# Redesigning a minibinder for a macadamia MATH domain protein

A tryptophan on one strand of the target lies at the heart of this site, touched by two helices and a loop of the starting 93-residue minibinder. The target is the MATH domain and coiled-coil domain-containing protein At3g58410-like from Macadamia integrifolia. All structures and binding outcomes here are computed predictions, not laboratory measurements.

Target sequence: MTAGAISCNHIWKIEKFSELVKEFHSSEVFTAGDHKWRVNIWPKGNREEKGKSLSLFLELNDLTTLLPGRGVYVEAQLRVVDQVNGKHVERKFTVWFNDSIKTWGWGNFLSLNSLINQSKGYLVKDVCIIEAHLQLIGAIEKLGQKLE

Starting binder: SRKERLKREMRRLLRKLKGSMFVRQLGEGLVDDAPPDSVVEPLLKAAKEELKAEKSPKTKAIGRQLIDVAAEYVDDPEKAKAFKRVLKEVAAQ

A model of the two together, with the target as the first chain:
Amino acid sequence: MTAGAISCNHIWKIEKFSELVKEFHSSEVFTAGDHKWRVNIWPKGNREEKGKSLSLFLELNDLTTLLPGRGVYVEAQLRVVDQVNGKHVERKFTVWFNDSIKTWGWGNFLSLNSLINQSKGYLVKDVCIIEAHLQLIGAIEKLGQKLE
Amino acid sequence: SRKERLKREMRRLLRKLKGSMFVRQLGEGLVDDAPPDSVVEPLLKAAKEELKAEKSPKTKAIGRQLIDVAAEYVDDPEKAKAFKRVLKEVAAQ
């Protein structure tokens, strides 16, 4: 494996969305590069966004602690799919994940008013589709030897 | 609004900032209202250590200015105090 960009597109199809009763839910863990990841969703909002927005976060879910000073530099996009018109809600970020910074995203990812508006296509037959596209920009070896 | 003015100032400082990975991530995150509360303090701590190690006086000054604006931007008084503490800790180099 070369020390370079690694990409992954993970699709999370959430069926029976209205039946989600827990405050937050997690996708299956997926692998990108040598790391484990998952997406976390708050269907009715996290913290100050409770009752206002769907919250959506990407989490570095490695079971082992990264060595001090090591991490992964990630360009990522989280998406709630518009299944009808193709006008997805997308938010992009480029961030360093490490031992202390394991999650990034938006508490106000998509307003609940927009989410439940049937004409917008985010819920079709009670299905919500989430996509996470990740591109790991920095290899572990490069990050451990300082970025130029 | 006051918040939009502070975001505009943070964007200006971010354009001048060279390197400073964690300071940049903190500033860009705040401008986008993206970082979850749980990572703000760890990220601030990482940015602090990065600034303490910064050898360029210009980059250090810009990073400190960014944290100063961010301290005014955050609504939580406890977070604002943490940002101001960082300014004190890196002011003398």

Each mutant is built from and compared with the working design, the best binder so far.

## G29A

Q: What does adding a methyl group at Gly29, in the binder's second helix, do?

A: G29A is strongly disfavored by the calculation. Gly29 grazes target Trp104, whereas the alanine mutant cannot be placed with confidence. The helix may pass too close to the ring to accommodate a side chain.

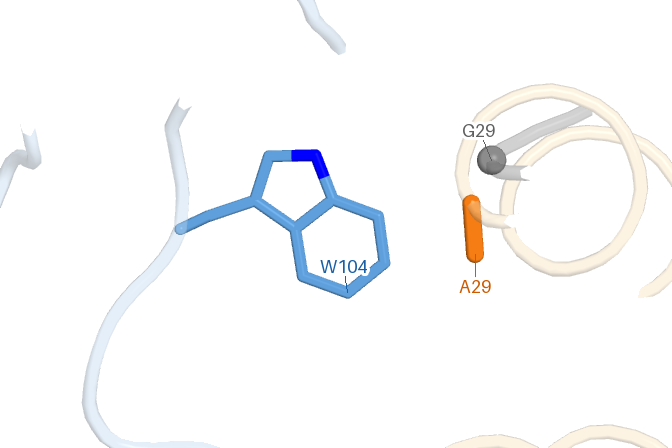
G29A beside target Trp104, with the old side chain gray, the new one orange and the target blue. Dashes in these pictures mark polar contacts in a single prediction; only those that persist from model to model count as bonds in the text.

## P36V

Q: How does valine fare in place of Pro36 in the binder's loop?

A: P36V is predicted to diminish binding sharply. Pro36 rests against target Phe57, but with valine no reliable complex emerges. Both are nonpolar, so proline's ring shape or backbone restraint may be what matters.

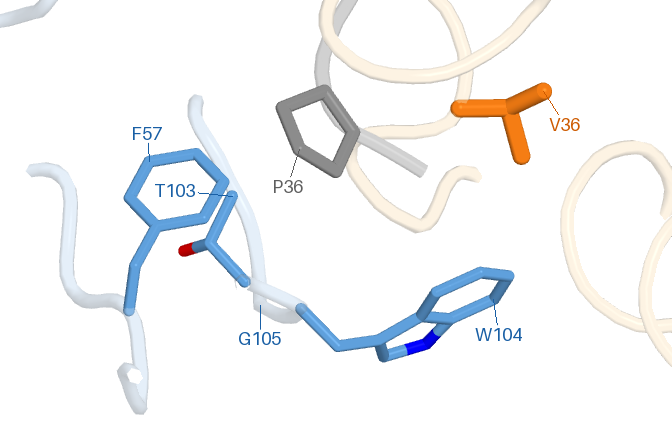
P36V laid onto the earlier pose, near target Phe57 and Trp104.

## F22Y and D32E

Q: What follows when the binder's second helix gains a hydroxyl at Phe22 and a longer acid at Asp32?

A: The calculation heavily disfavors F22Y with D32E. Phe22 lies against target Trp96 and Ile101, and Asp32 has a backbone hydrogen bond with target Trp106. The mutant's placement is uncertain, and neither mutation can be blamed alone.

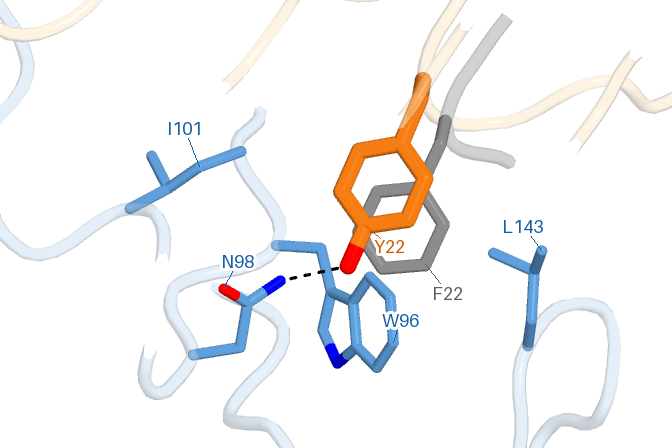
F22Y among target Trp96, Asn98, Ile101 and Leu143.

## A46M

Q: What happens when Ala46, in the binder's third helix, becomes methionine?

A: A46M is predicted to boost binding and joins the working design. Alanine makes no steady target contact, while methionine reaches target Trp96 and Leu143. Its long, flexible side chain probably covers nonpolar surface beyond alanine's reach.

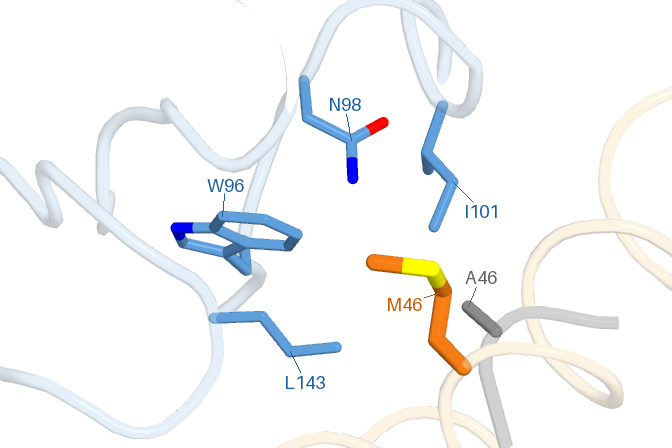
A46M with target Trp96, Asn98, Ile101 and Leu143.

## A34Y and P35Y

Q: How does the binder's loop respond to neighboring tyrosines?

A: A34Y with P35Y is strongly disfavored by the calculation. Ala34 nestles against target Trp104 and Trp106, and Pro35 against Trp104. The mutant has no dependable bound arrangement, perhaps because one or both new rings crowd the tryptophans.

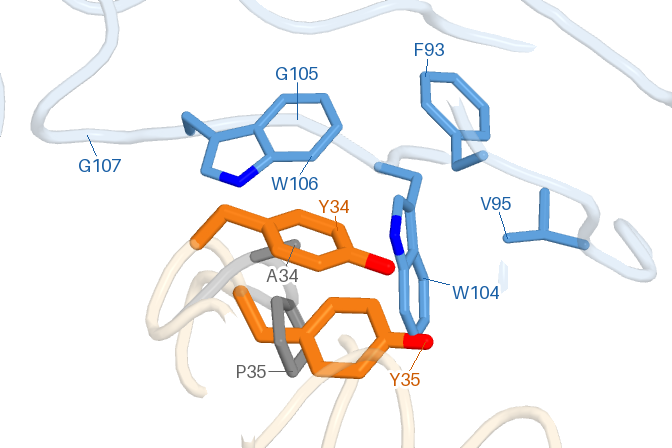
A34Y and P35Y laid onto the earlier pose, near target Trp104, Gly105 and Trp106.

## V39L

Q: What is the effect of leucine in place of the binder's loop residue Val39?

A: V39L is predicted to diminish binding greatly. Val39 contacts target Ile101 and Trp104, while the mutant cannot be positioned reliably. Leucine may fit poorly with the loop as it stands.

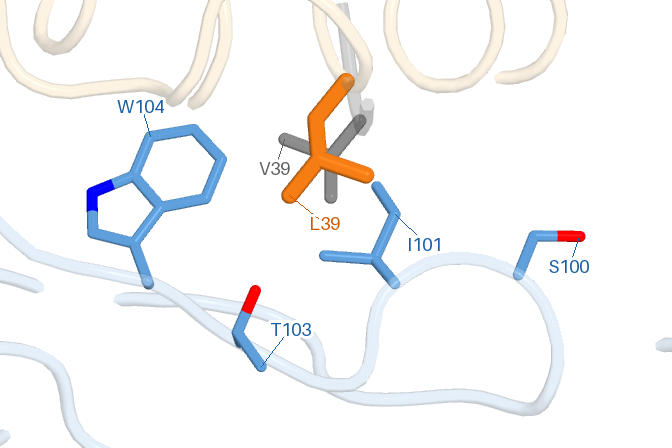
V39L near target Ser100, Ile101, Thr103 and Trp104.

## P35S and V39L

Q: What if that leucine comes with serine in place of binder Pro35?

A: P35S with V39L is strongly favored by the calculation, and both enter the working design. Position 35 trades its contact with target Trp104 for a backbone-to-backbone hydrogen bond with target Gly105. Leu39 leaves valine's partners and only brushes target Arg47. Binder Pro36 moves from target Phe57 to Trp104, and binder Asp37 gains target Trp42.

Since V39L alone fares badly, serine makes the difference in this background, although it is untested without leucine. Replacing proline frees a backbone NH and may let the loop settle differently along the target strand.

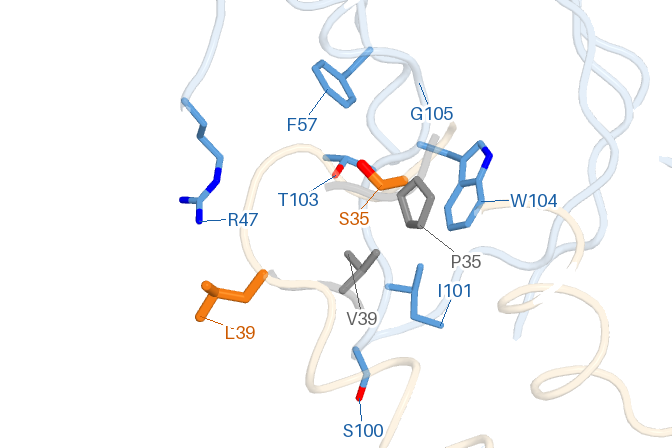
P35S and V39L with target Arg47, Phe57, Trp104 and Gly105.

## M21P and M46Y

Q: What comes of changing the binder's helical Met21 and Met46 to proline and tyrosine?

A: M21P with M46Y is predicted to diminish binding severely. Met21 touches target Trp96 and Ile140, and Met46 now meets target Asn98 and Ile101. No trustworthy complex results. Proline could distort the second helix, or tyrosine could be too bulky, but the pairing leaves this open.

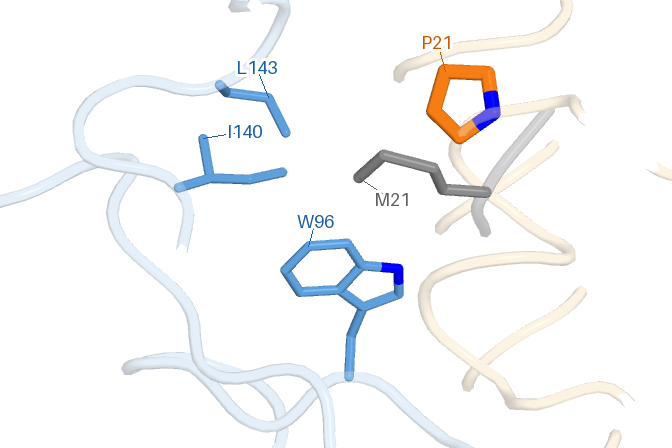
M21P laid onto the earlier pose, near target Trp96, Ile140 and Leu143.

## F22L and P42E

Q: How does the binder fare with leucine at Phe22 and glutamate at Pro42, in its third helix?

A: The calculation strongly disfavors F22L with P42E. Position 22 keeps target Leu143 but exchanges Ile101 for Trp96, while position 42 skims target Ser100 before and after. Binder Met21 even gains target Tyr73, so the contacts do not readily explain the drop.

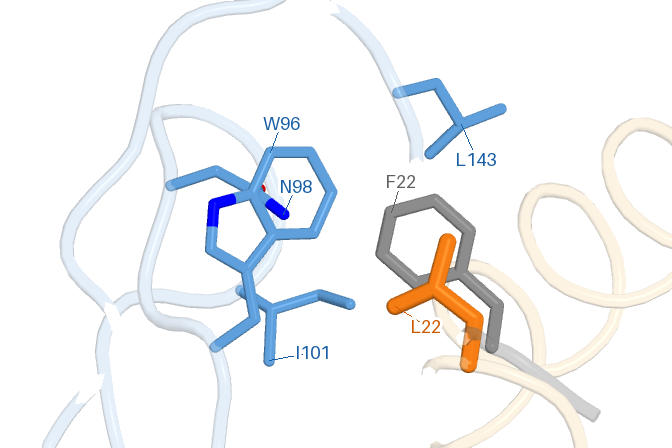
F22L among target Trp96, Asn98, Ile101 and Leu143.

## M21I and D33G

Q: What do isoleucine at binder Met21 and glycine at the loop's Asp33 bring?

A: M21I with D33G is predicted to boost binding, and both are carried forward. Ile21 retains target Trp96 and Ile140, and Gly33, like aspartate, only lightly touches target Gly105, Trp106 and Asn108. These unchanged partners leave the gain unexplained. A stiffer nonpolar side chain or an easier loop turn could contribute.

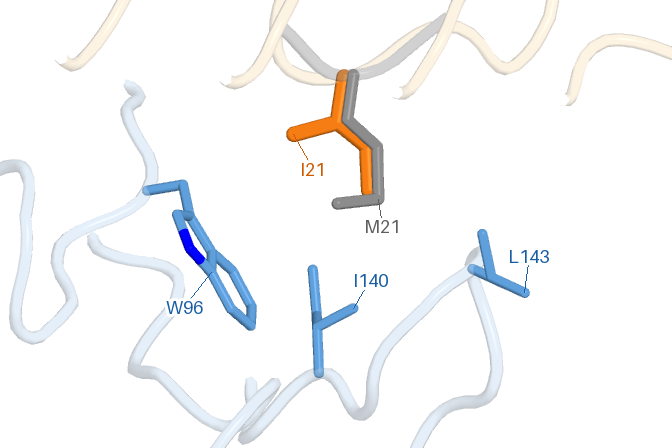
M21I beside target Trp96, Ile140 and Leu143.

## A34Q

Q: What happens when the binder's loop residue Ala34 grows into glutamine?

A: A34Q is heavily disfavored by the calculation. Glutamine keeps alanine's contacts with target Trp104 and Trp106 and adds hydrogen bonds to Trp104 and the Gly105 backbone. However, the binder shifts: its Ile21 loses target Trp96, and its Asp32 and Ser35 lose their hydrogen bonds with target Trp106 and Gly105. Making room for glutamine seems to cost more than the new bonds return.

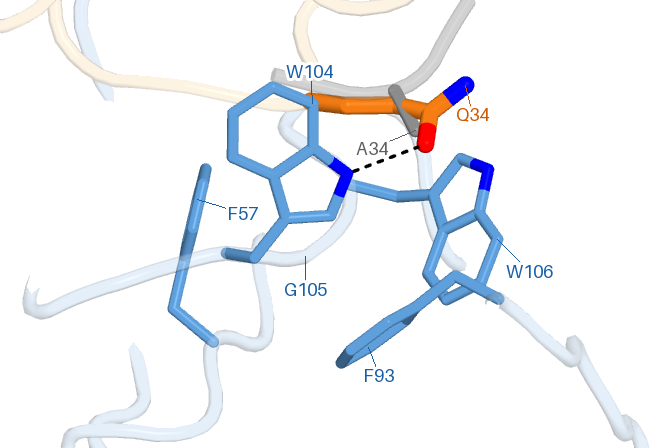
A34Q with target Trp104, Gly105 and Trp106.

## P42Q

Q: How does glutamine compare with binder Pro42?

A: P42Q is predicted to diminish binding markedly. Both residues sit against target Ser100, so the contacts offer no explanation. Proline may help set the geometry near the start of the third helix.

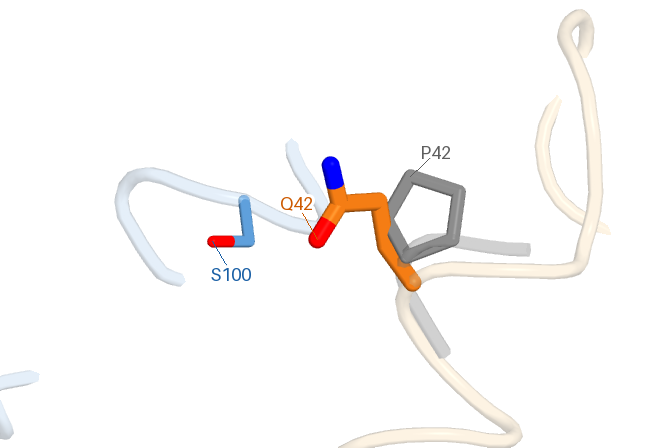
P42Q beside target Ser100.

## Q25V and L43A

Q: What results from shortening the binder's helical Gln25 and Leu43 to valine and alanine?

A: The calculation disfavors Q25V with L43A by a wide margin. Gln25 lies against target Val95, Trp96 and Trp104 and hydrogen-bonds to the Trp96 backbone, while Leu43 contacts target Ile101 and Trp104. The mutant finds no convincing placement. Valine's side chain cannot hydrogen-bond and alanine covers less surface, so either could be responsible.

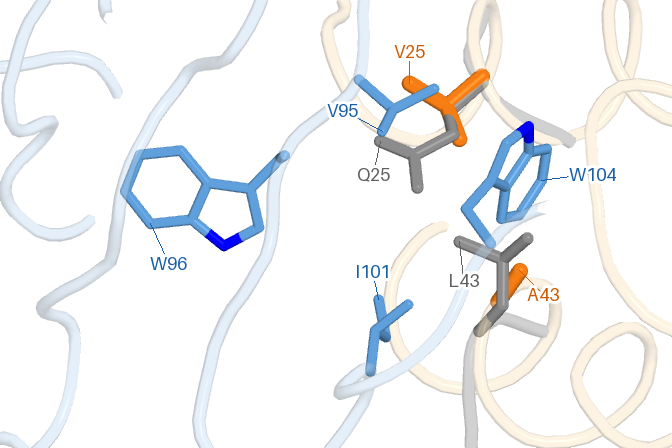
Q25V and L43A laid onto the earlier pose, near target Val95, Trp96, Ile101 and Trp104.

## F22R and A53E

Q: What do charges at binder Phe22 and at Ala53, in the third helix, do?

A: F22R with A53E is predicted to diminish binding steeply. In the working design, Phe22 touches target Trp96 and Ile101, and Ala53 has no consistent target partner. The mutant's bound position is unresolved. Arginine plausibly suits that nonpolar patch poorly, though glutamate may also contribute.

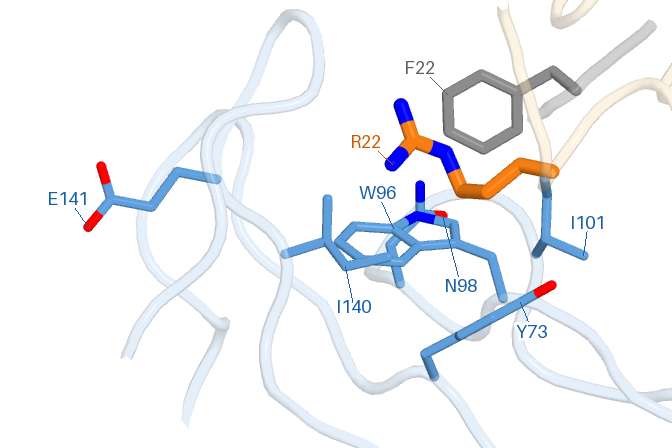
F22R laid onto the earlier pose, near target Trp96, Asn98 and Ile101.

## S35L and D37Q

Q: How does the binder's loop take leucine at Ser35 and glutamine at Asp37?

A: S35L with D37Q is strongly disfavored by the calculation. Ser35 pairs with the backbone of target Gly105. Asp37 fits against target Trp42, Phe57 and Thr103, with backbone hydrogen bonds to Asn46 and Thr103 and a further hydrogen bond to Thr103. The mutant cannot be modelled confidently on the target, suggesting that one or both larger side chains upset this network.

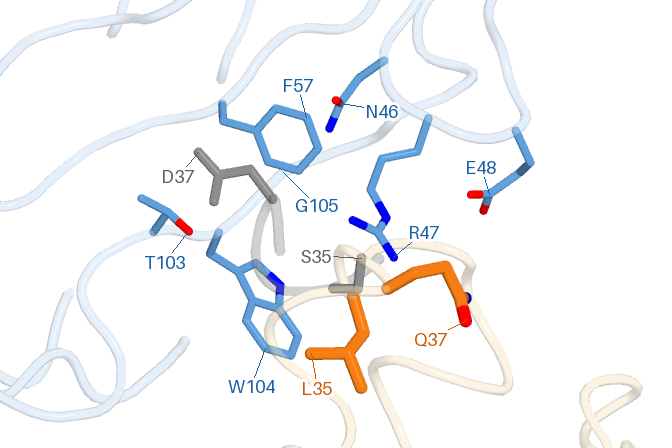
S35L and D37Q laid onto the earlier pose, near target Asn46, Phe57, Thr103 and Gly105.

## The final design

The best design overall carries M21I, D33G, P35S, V39L and A46M. The calculation strongly favors it over the start, and its interface is predicted with confidence.

Final binder: SRKERLKREMRRLLRKLKGSIFVRQLGEGLVDGASPDSLVEPLLKMAKEELKAEKSPKTKAIGRQLIDVAAEYVDDPEKAKAFKRVLKEVAAQ

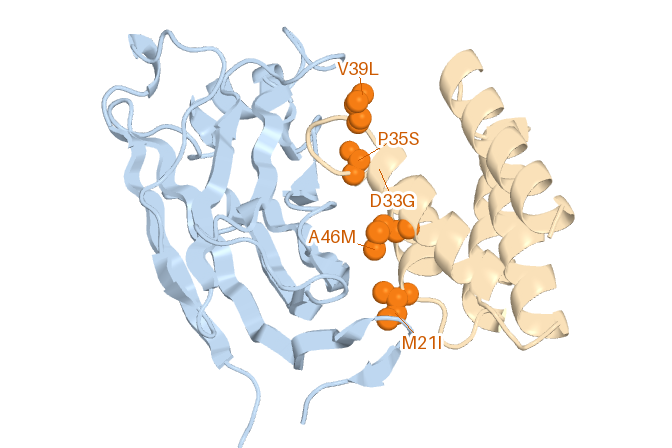
The final complex, with the target pale blue, the binder pale orange and side chains that differ from the start as orange spheres.

## What this target wants

The predictions favor nonpolar binder side chains around target Trp96, Ile101 and Trp104, supplied by Ile21, Phe22, Leu43 and Met46, with binder Gln25 bonding to the Trp96 backbone. Of these, only Met46 is tested alone.

Along the target strand from Thr103 to Trp106, they favor a close fit: small binder residues at Gly29 and Ala34, a rigid Pro36, and hydrogen bonds from Asp32, Ser35 and Asp37. Binder Pro42 is also preferred, and Leu39 is favored only alongside Ser35.

The predictions argue against enlarging binder positions 29 or 34 and replacing prolines 36 or 42. Less certainly, because the mutations come in pairs, they discourage proline at 21, charge at 22, shorter side chains at 25 and 43, and bulk at 35 and 37.